# Side-chain replacements in a minibinder against a CASTOR ACT domain

An exposed β-strand edge poses a twofold chemical problem. Its backbone offers hydrogen bonds that water can already supply, and the side chains around it mix oily surface with charge, so a partner must suit both. Here the edge belongs to a CASTOR ACT domain-containing protein from Vibrionaceae, and the partner is a 69-residue minibinder.

Target sequence: MEFTIKIYSNDIAVYRLSDLSGFFFPENCGFFNLSVTDDEISLMCDVERLSSGHIEWLDCKAISFSKNWSCLRVDGDLPFDIVGVIATLTSHIASIGISQFAICTHDRDYVLVPNTQRDKVITYLKTVGYQCADSDLV

Starting binder: GFDFDDDDYVFSFHNDGGKARLRFVDSKDDSRTTIKFDKKPPSLTITFFGKNPKDLSKILNLILDLMKS

The two are predicted to dock like this:
Amino acid sequence: MEFTIKIYSNDIAVYRLSDLSGFFFPENCGFFNLSVTDDEISLMCDVERLSSGHIEWLDCKAISFSKNWSCLRVDGDLPFDIVGVIATLTSHIASIGISQFAICTHDRDYVLVPNTQRDKVITYLKTVGYQCADSDLV
Amino acid sequence: GFDFDDDDYVFSFHNDGGKARLRFVDSKDDSRTTIKFDKKPPSLTITFFGKNPKDLSKILNLILDLMKS
Repeated sequence: MEFTIKIYSNDIAVYRLSDLSGFFFPENCGFFNLSVTDDEISLMCDVERLSSGHIEWLDCKAISFSKNWSCLRVDGDLPFDIVGVIATLTSHIASIGISQFAICTHDRDYVLVPNTQRDKVITYLKTVGYQCADSDLV
Repeated sequence: GFDFDDDDYVFSFHNDGGKARLRFVDSKDDSRTTIKFDKKPPSLTITFFGKNPKDLSKILNLILDLMKS
């Protein structure tokens, strides 16, 4: 199985929010995820690219937050014979005891890992056969 | 649903009354937006990766308008 894991190096913060009153989309970000369910509202973004207005809004709405995450991107445009790609990747990361968030979309999957453990994750994934490259330089 | 595909852009939107899916790709800067909405159980997920988010608020408003019909 060969595909390349791409690395987005900007720091990402993960927020749990009380509500979305007054929410507006950031005009300047490289990664953004908003997830709303019955149980919670979660927002992930590279806060260093946000305007002061967005940061103030987040501070107002945040129940909790966790900063200093890095994004690993897996492109899902490799069809054939790729079954359970995200499940296998996350299982490898879990096997070395590292916290993670997984986000699956139509044609891209993302895994967030702590910044301080990103190099350990990348080194380990290479030993088990993944190819890893820096994909985002903006 | 509505689909559009050319060299620079891919846009697709599908709504069956209980699930809505939107995908927008700008191939020139490798930007991708995905929106997933489920009515039961209720959930909304918006994911973007790329250089510039393109009018995400306008895209969301369009989806909300389409879901009202």

All structures and binding effects here are computed predictions, and experiments might show otherwise.

The binder's fifth strand pairs with the target backbone at F32, L34 and V36. Its helix covers target F25, while its third and fourth strands face the target loop from T105 to D107. Each variant makes one replacement in the baseline, the best design so far.

## T to V at position 45

Binder T45, in the fifth strand, only grazes target N33, L34 and S35. Carrying valine, the binder is predicted to be unchanged in binding relative to the baseline. V45 rests against target S35, but a methyl group beside a small polar residue probably offers little. Threonine stays.

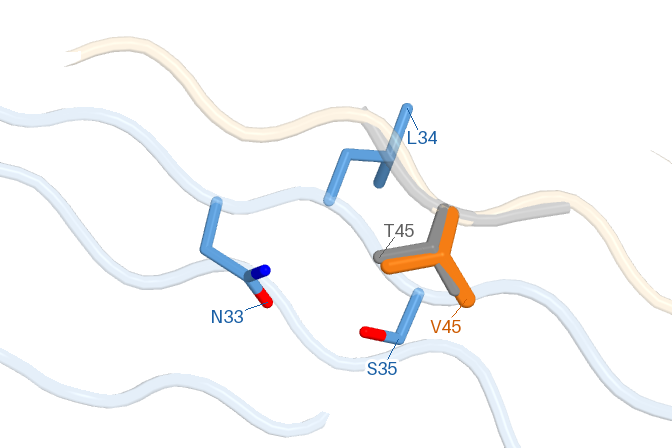
T to V at position 45, with the old side chain in gray, the new in orange, and target N33, L34 and S35 in blue. Dashes in these pictures mark polar contacts in a single prediction; the text counts only contacts that most of the models share.

## L to Y at position 44

Binder L44, in the same strand, shares a backbone hydrogen bond with target V36. Tyrosine leaves the modelled hold on the target looser than the baseline's. Y44 keeps that bond and adds packing against V36, but binder I46 loses contact with target L34, suggesting that the ring disturbs the neighboring fit. Leucine is retained.

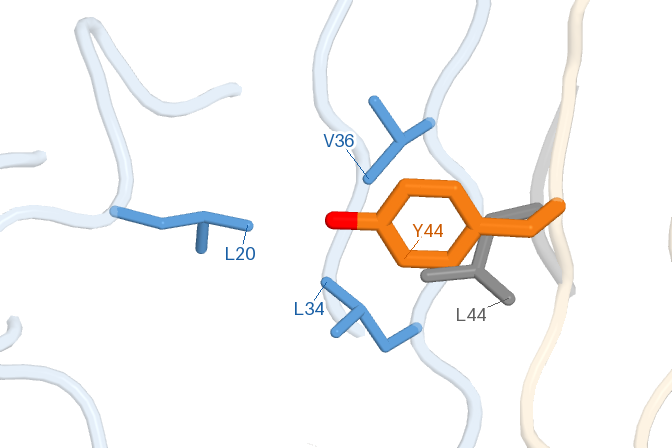
L to Y at position 44, beside target L20, L34 and V36.

## P to E at position 42

Binder P42 sits in a loop against target D38. The binder bearing glutamate falls far below the baseline in predicted binding. No reliable pose emerges, so its contacts cannot be read. Repulsion between the two carboxylates is a plausible guess, and proline stays.

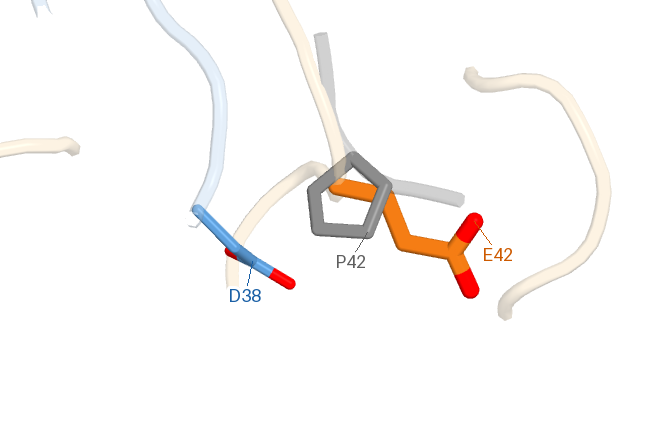
P to E at position 42, with target D38.

## T to D at position 34

Binder T34, in the fourth strand, lies against target T105. With aspartate, predicted binding is greatly improved over the baseline. D34 keeps that contact and hydrogen-bonds to the backbone of target H106, probably because a carboxylate is a good acceptor for a backbone NH. The helix may contribute too, as binder L60 now reaches target F23 and L34, and binder M67 reaches target V36. This variant becomes the baseline.

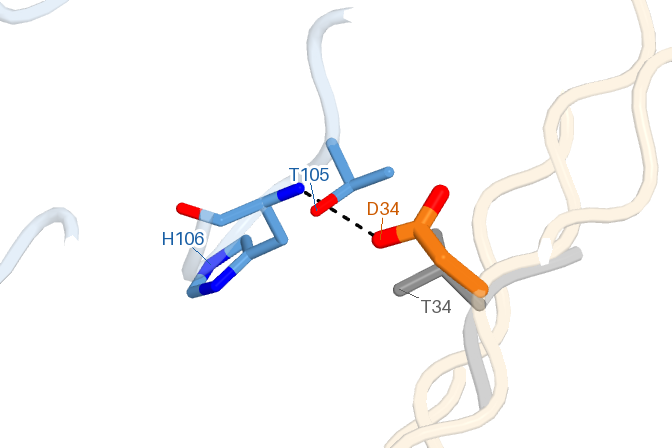
T to D at position 34, beside target T105 and H106.

## F to A at position 48

Binder F48, in the fifth strand, touches target G30 and F32 and pairs with the F32 backbone. Alanine leaves the computed hold about as it was in the baseline. A48 gives up the packing but preserves the backbone bond, which suggests that the ring is dispensable. The replacement is not carried forward.

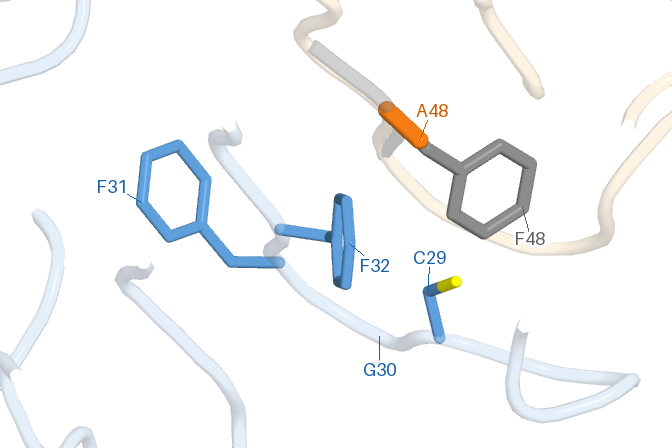
F to A at position 48, with target C29, G30, F31 and F32.

## D to H at position 34

Binder D34 contacts target T105 and bonds to the backbone of target H106. The binder bearing histidine is predicted to underperform the baseline. H34 still touches T105 but bonds to target D107 instead, and binder K36 loses its bond to the backbone of target C104. The new bond apparently does not repay the lost backbone contacts, so aspartate remains.

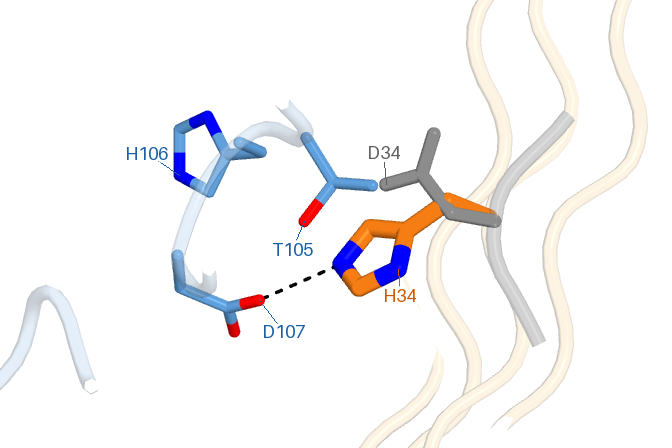
D to H at position 34, facing target T105, H106 and D107.

## F to R at position 48

Binder F48 lies against target G30 and F32. Carrying arginine there, the binder is impaired in predicted binding relative to the baseline. R48 keeps the backbone pairing and lies against target F25 and F32. Since alanine is tolerated, the likely cost is partly burying a charge among nonpolar groups. Phenylalanine stays.

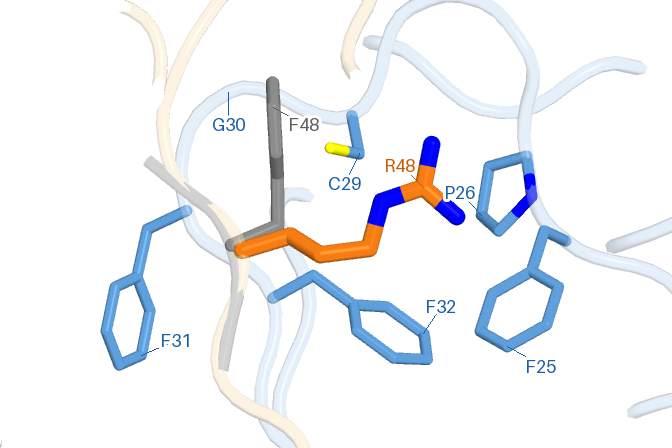
F to R at position 48, among target residues including F25, C29 and F32.

## I to F at position 46

Binder I46, in the fifth strand, touches target F25 and pairs with the backbone of target L34. Phenylalanine loosens the predicted hold compared with the baseline. F46 keeps the pairing and meets target F25 and F32, but binder L56 and L60 both lose F25. The larger ring seems to crowd out the helix, and it is not kept.

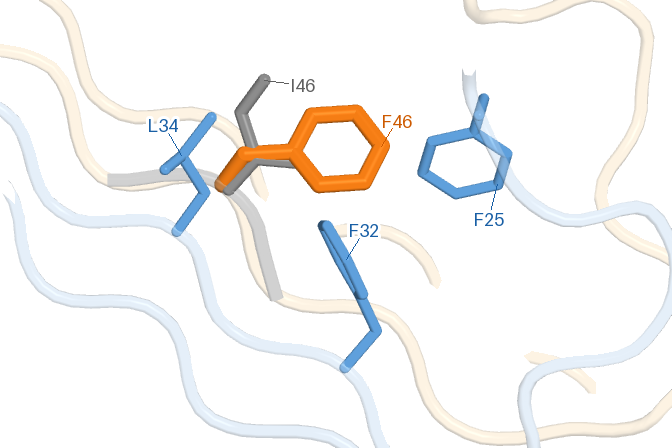
I to F at position 46, with target F25, F32 and L34.

## I to T at position 46

The same I46, resting on target F25, now becomes a smaller, polar residue. In the model, the binder bearing threonine underperforms the baseline. T46 retains only the backbone bond, and binder L60 loses target F23 and L34. Together with the phenylalanine result, this suggests a need for a medium-sized hydrophobic side chain. Isoleucine remains.

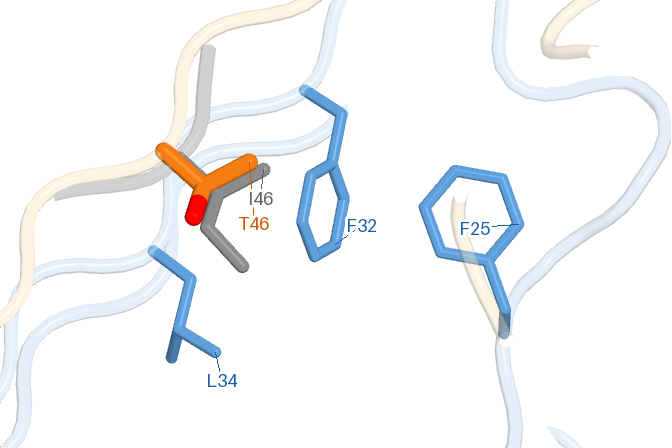
I to T at position 46, with target F25, F32 and L34.

## N to P at position 52

Binder N52, in the loop before the helix, has no lasting contact with the target. Carrying proline, the binder improves on the baseline in predicted binding. P52 takes over the contact with target E27 from binder P53. Binder T47 also gains target F31, and binder D30 forms a salt bridge with target R73. Proline restricts the backbone and may steady the loop in a suitable shape. This variant, which also carries D34, becomes the baseline.

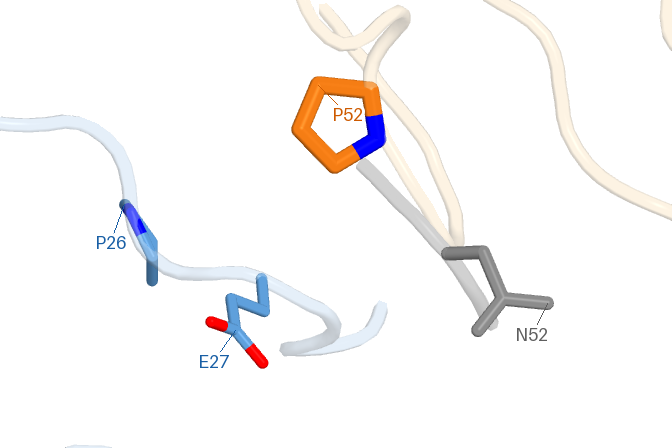
N to P at position 52, near target P26 and E27, with the old binder superimposed on the new pose.

## L to R at position 56

Binder L56, in the helix, leans on target F25. Arginine leaves the expected hold much like the baseline's. R56 touches target F25 and E27 and bonds to the backbone of target P26, while binder D30 loses its bonds to target R108. Gains and losses may cancel, and leucine stays.

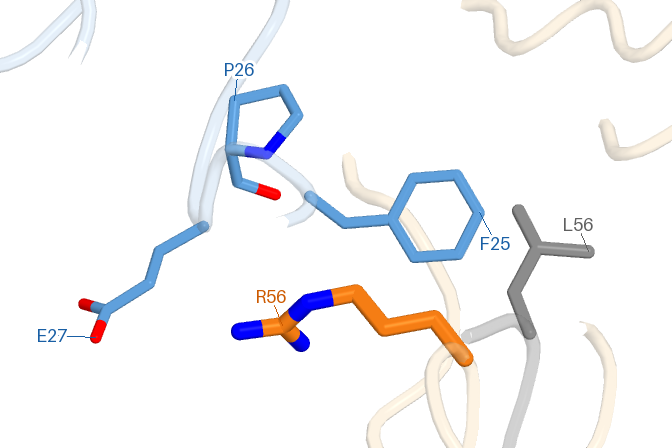
L to R at position 56, beside target F25, P26 and E27.

## R to Y at position 23

Binder R23, in the third strand, touches and hydrogen-bonds to target H106 and forms a salt bridge with target D107. The binder bearing tyrosine is predicted to perform like the baseline. Y23 lies against both residues and hydrogen-bonds to D107, so a positive charge appears optional here. Arginine is retained.

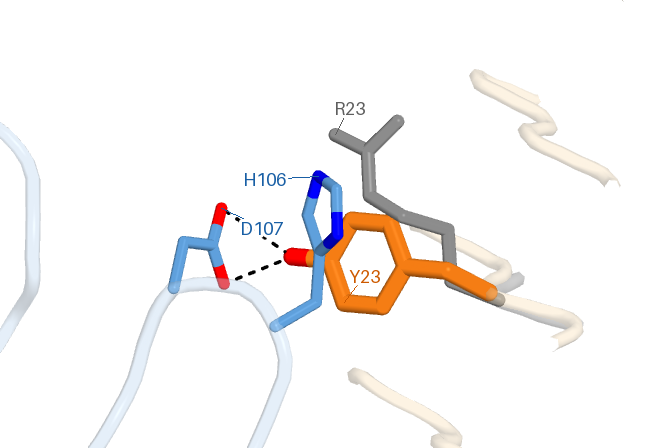
R to Y at position 23, facing target H106 and D107.

## L to M at position 60

Binder L60, in the helix, contacts target F23, F25 and L34. With methionine, computed binding is essentially unchanged from the baseline. M60 loses L34 but keeps both rings, and binder S57 gains target F25. One flexible hydrophobic side chain probably serves about as well as the other. Leucine stays.

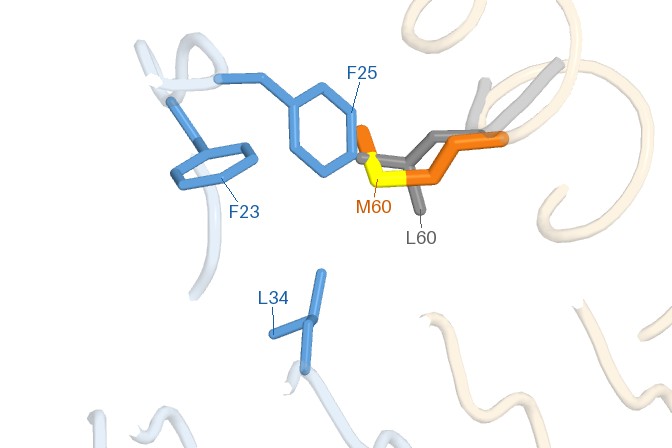
L to M at position 60, among target F23, F25 and L34.

## F to I at position 48

In the current baseline, binder F48 touches target F25, P26, C29 and F32. Isoleucine leaves the predicted hold about as it was. I48 keeps the backbone bond and all those neighbors except P26, consistent with a position that accepts nonpolar residues of varied size. The baseline keeps phenylalanine.

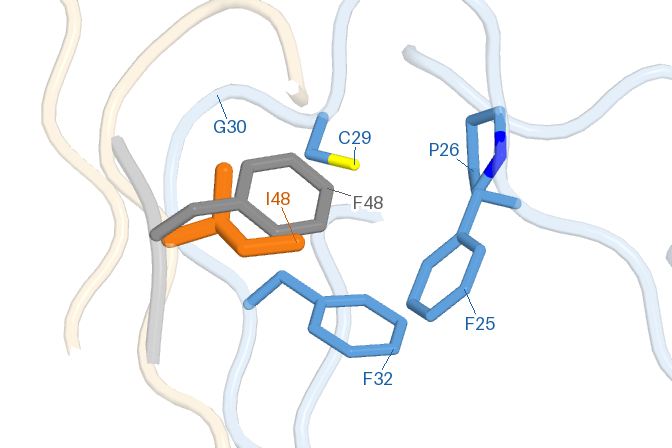
F to I at position 48, with target F25, P26, C29, G30 and F32.

## P to K at position 42

Binder P42 rests against target D38. The binder bearing lysine performs like the baseline in the prediction. K42 merely brushes target V36, T37 and D38, forming no salt bridge. Proline stays, though it seems inessential, which points to negative charge as the trouble with glutamate.

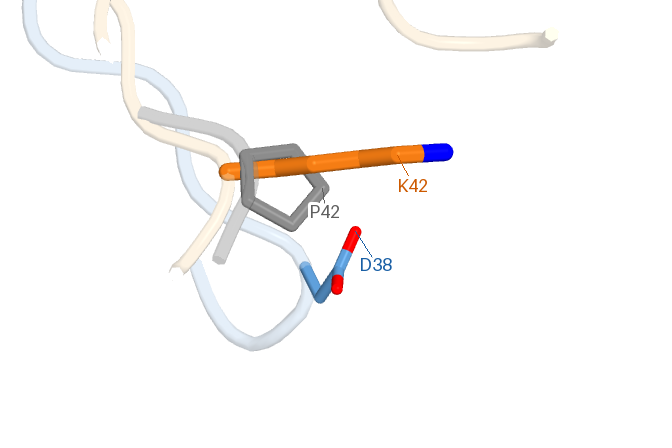
P to K at position 42, with target D38.

## S to Q at position 57

Binder S57, in the helix, makes only glancing contact with target F25. Carrying glutamine, the binder is level with the baseline in modelled binding. Q57 settles against F25 and bonds to the backbone of target F23. These added contacts do not explain the lack of gain, and serine remains.

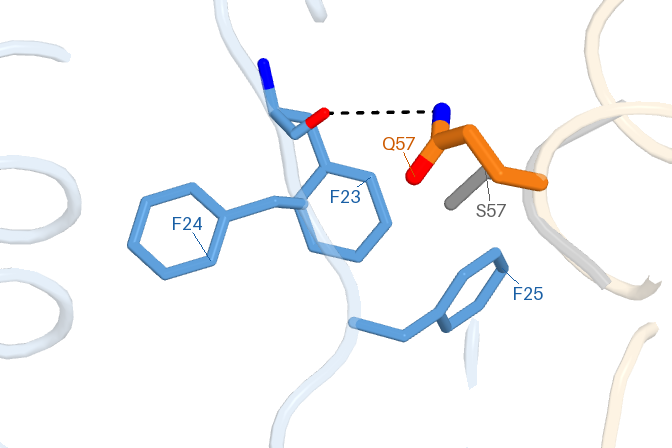
S to Q at position 57, beside target F23, F24 and F25.

## F to L at position 49

Binder F49, in the fifth strand, nestles among target Y8, G30, F31, R73, Y110 and L137. Leucine leaves the predicted hold looser than the baseline's. L49 reaches only target G30, F31 and R73, and binder D30 loses its salt bridge to R73 and its backbone hydrogen bond to target R108. A broad ring probably fills this aromatic-lined site better, so phenylalanine stays.

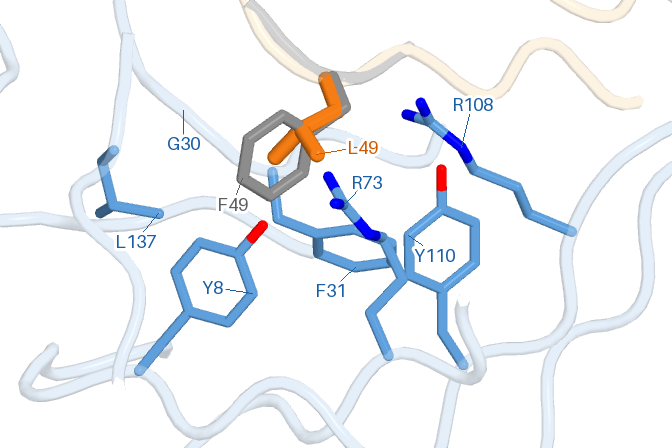
F to L at position 49, among target residues including Y8, F31, R73, Y110 and L137.

## The resulting design

The best design carries T to D at position 34 and N to P at position 52. It is predicted to bind far better than the starting binder, and its interface is modelled with confidence.

Final binder: GFDFDDDDYVFSFHNDGGKARLRFVDSKDDSRTDIKFDKKPPSLTITFFGKPPKDLSKILNLILDLMKS

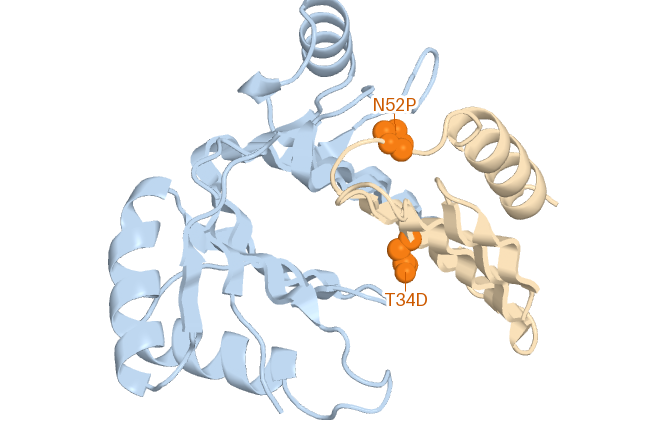
The whole final complex, with the target in pale blue, the binder in pale orange and the replaced side chains as orange spheres.

## What this target wants from a binder

The predictions favor a strand paired with the target backbone at F32, L34 and V36, presenting a medium-sized hydrophobic residue at binder position 46 and an aromatic ring at 49, beside a helix that covers target F23 and F25. They also favor aspartate at binder position 34, within reach of the backbone of target H106, and proline at binder position 52.

Binder positions 23, 45, 56, 57 and 60 each tolerate the one alternative tried, and position 48 accepts small or large nonpolar residues, so extra contacts alone do not promise tighter predicted binding. On the binder, the predictions argue against glutamate at 42, tyrosine at 44, histidine at 34, arginine at 48, a bulkier or polar residue at 46, and giving up the ring at 49.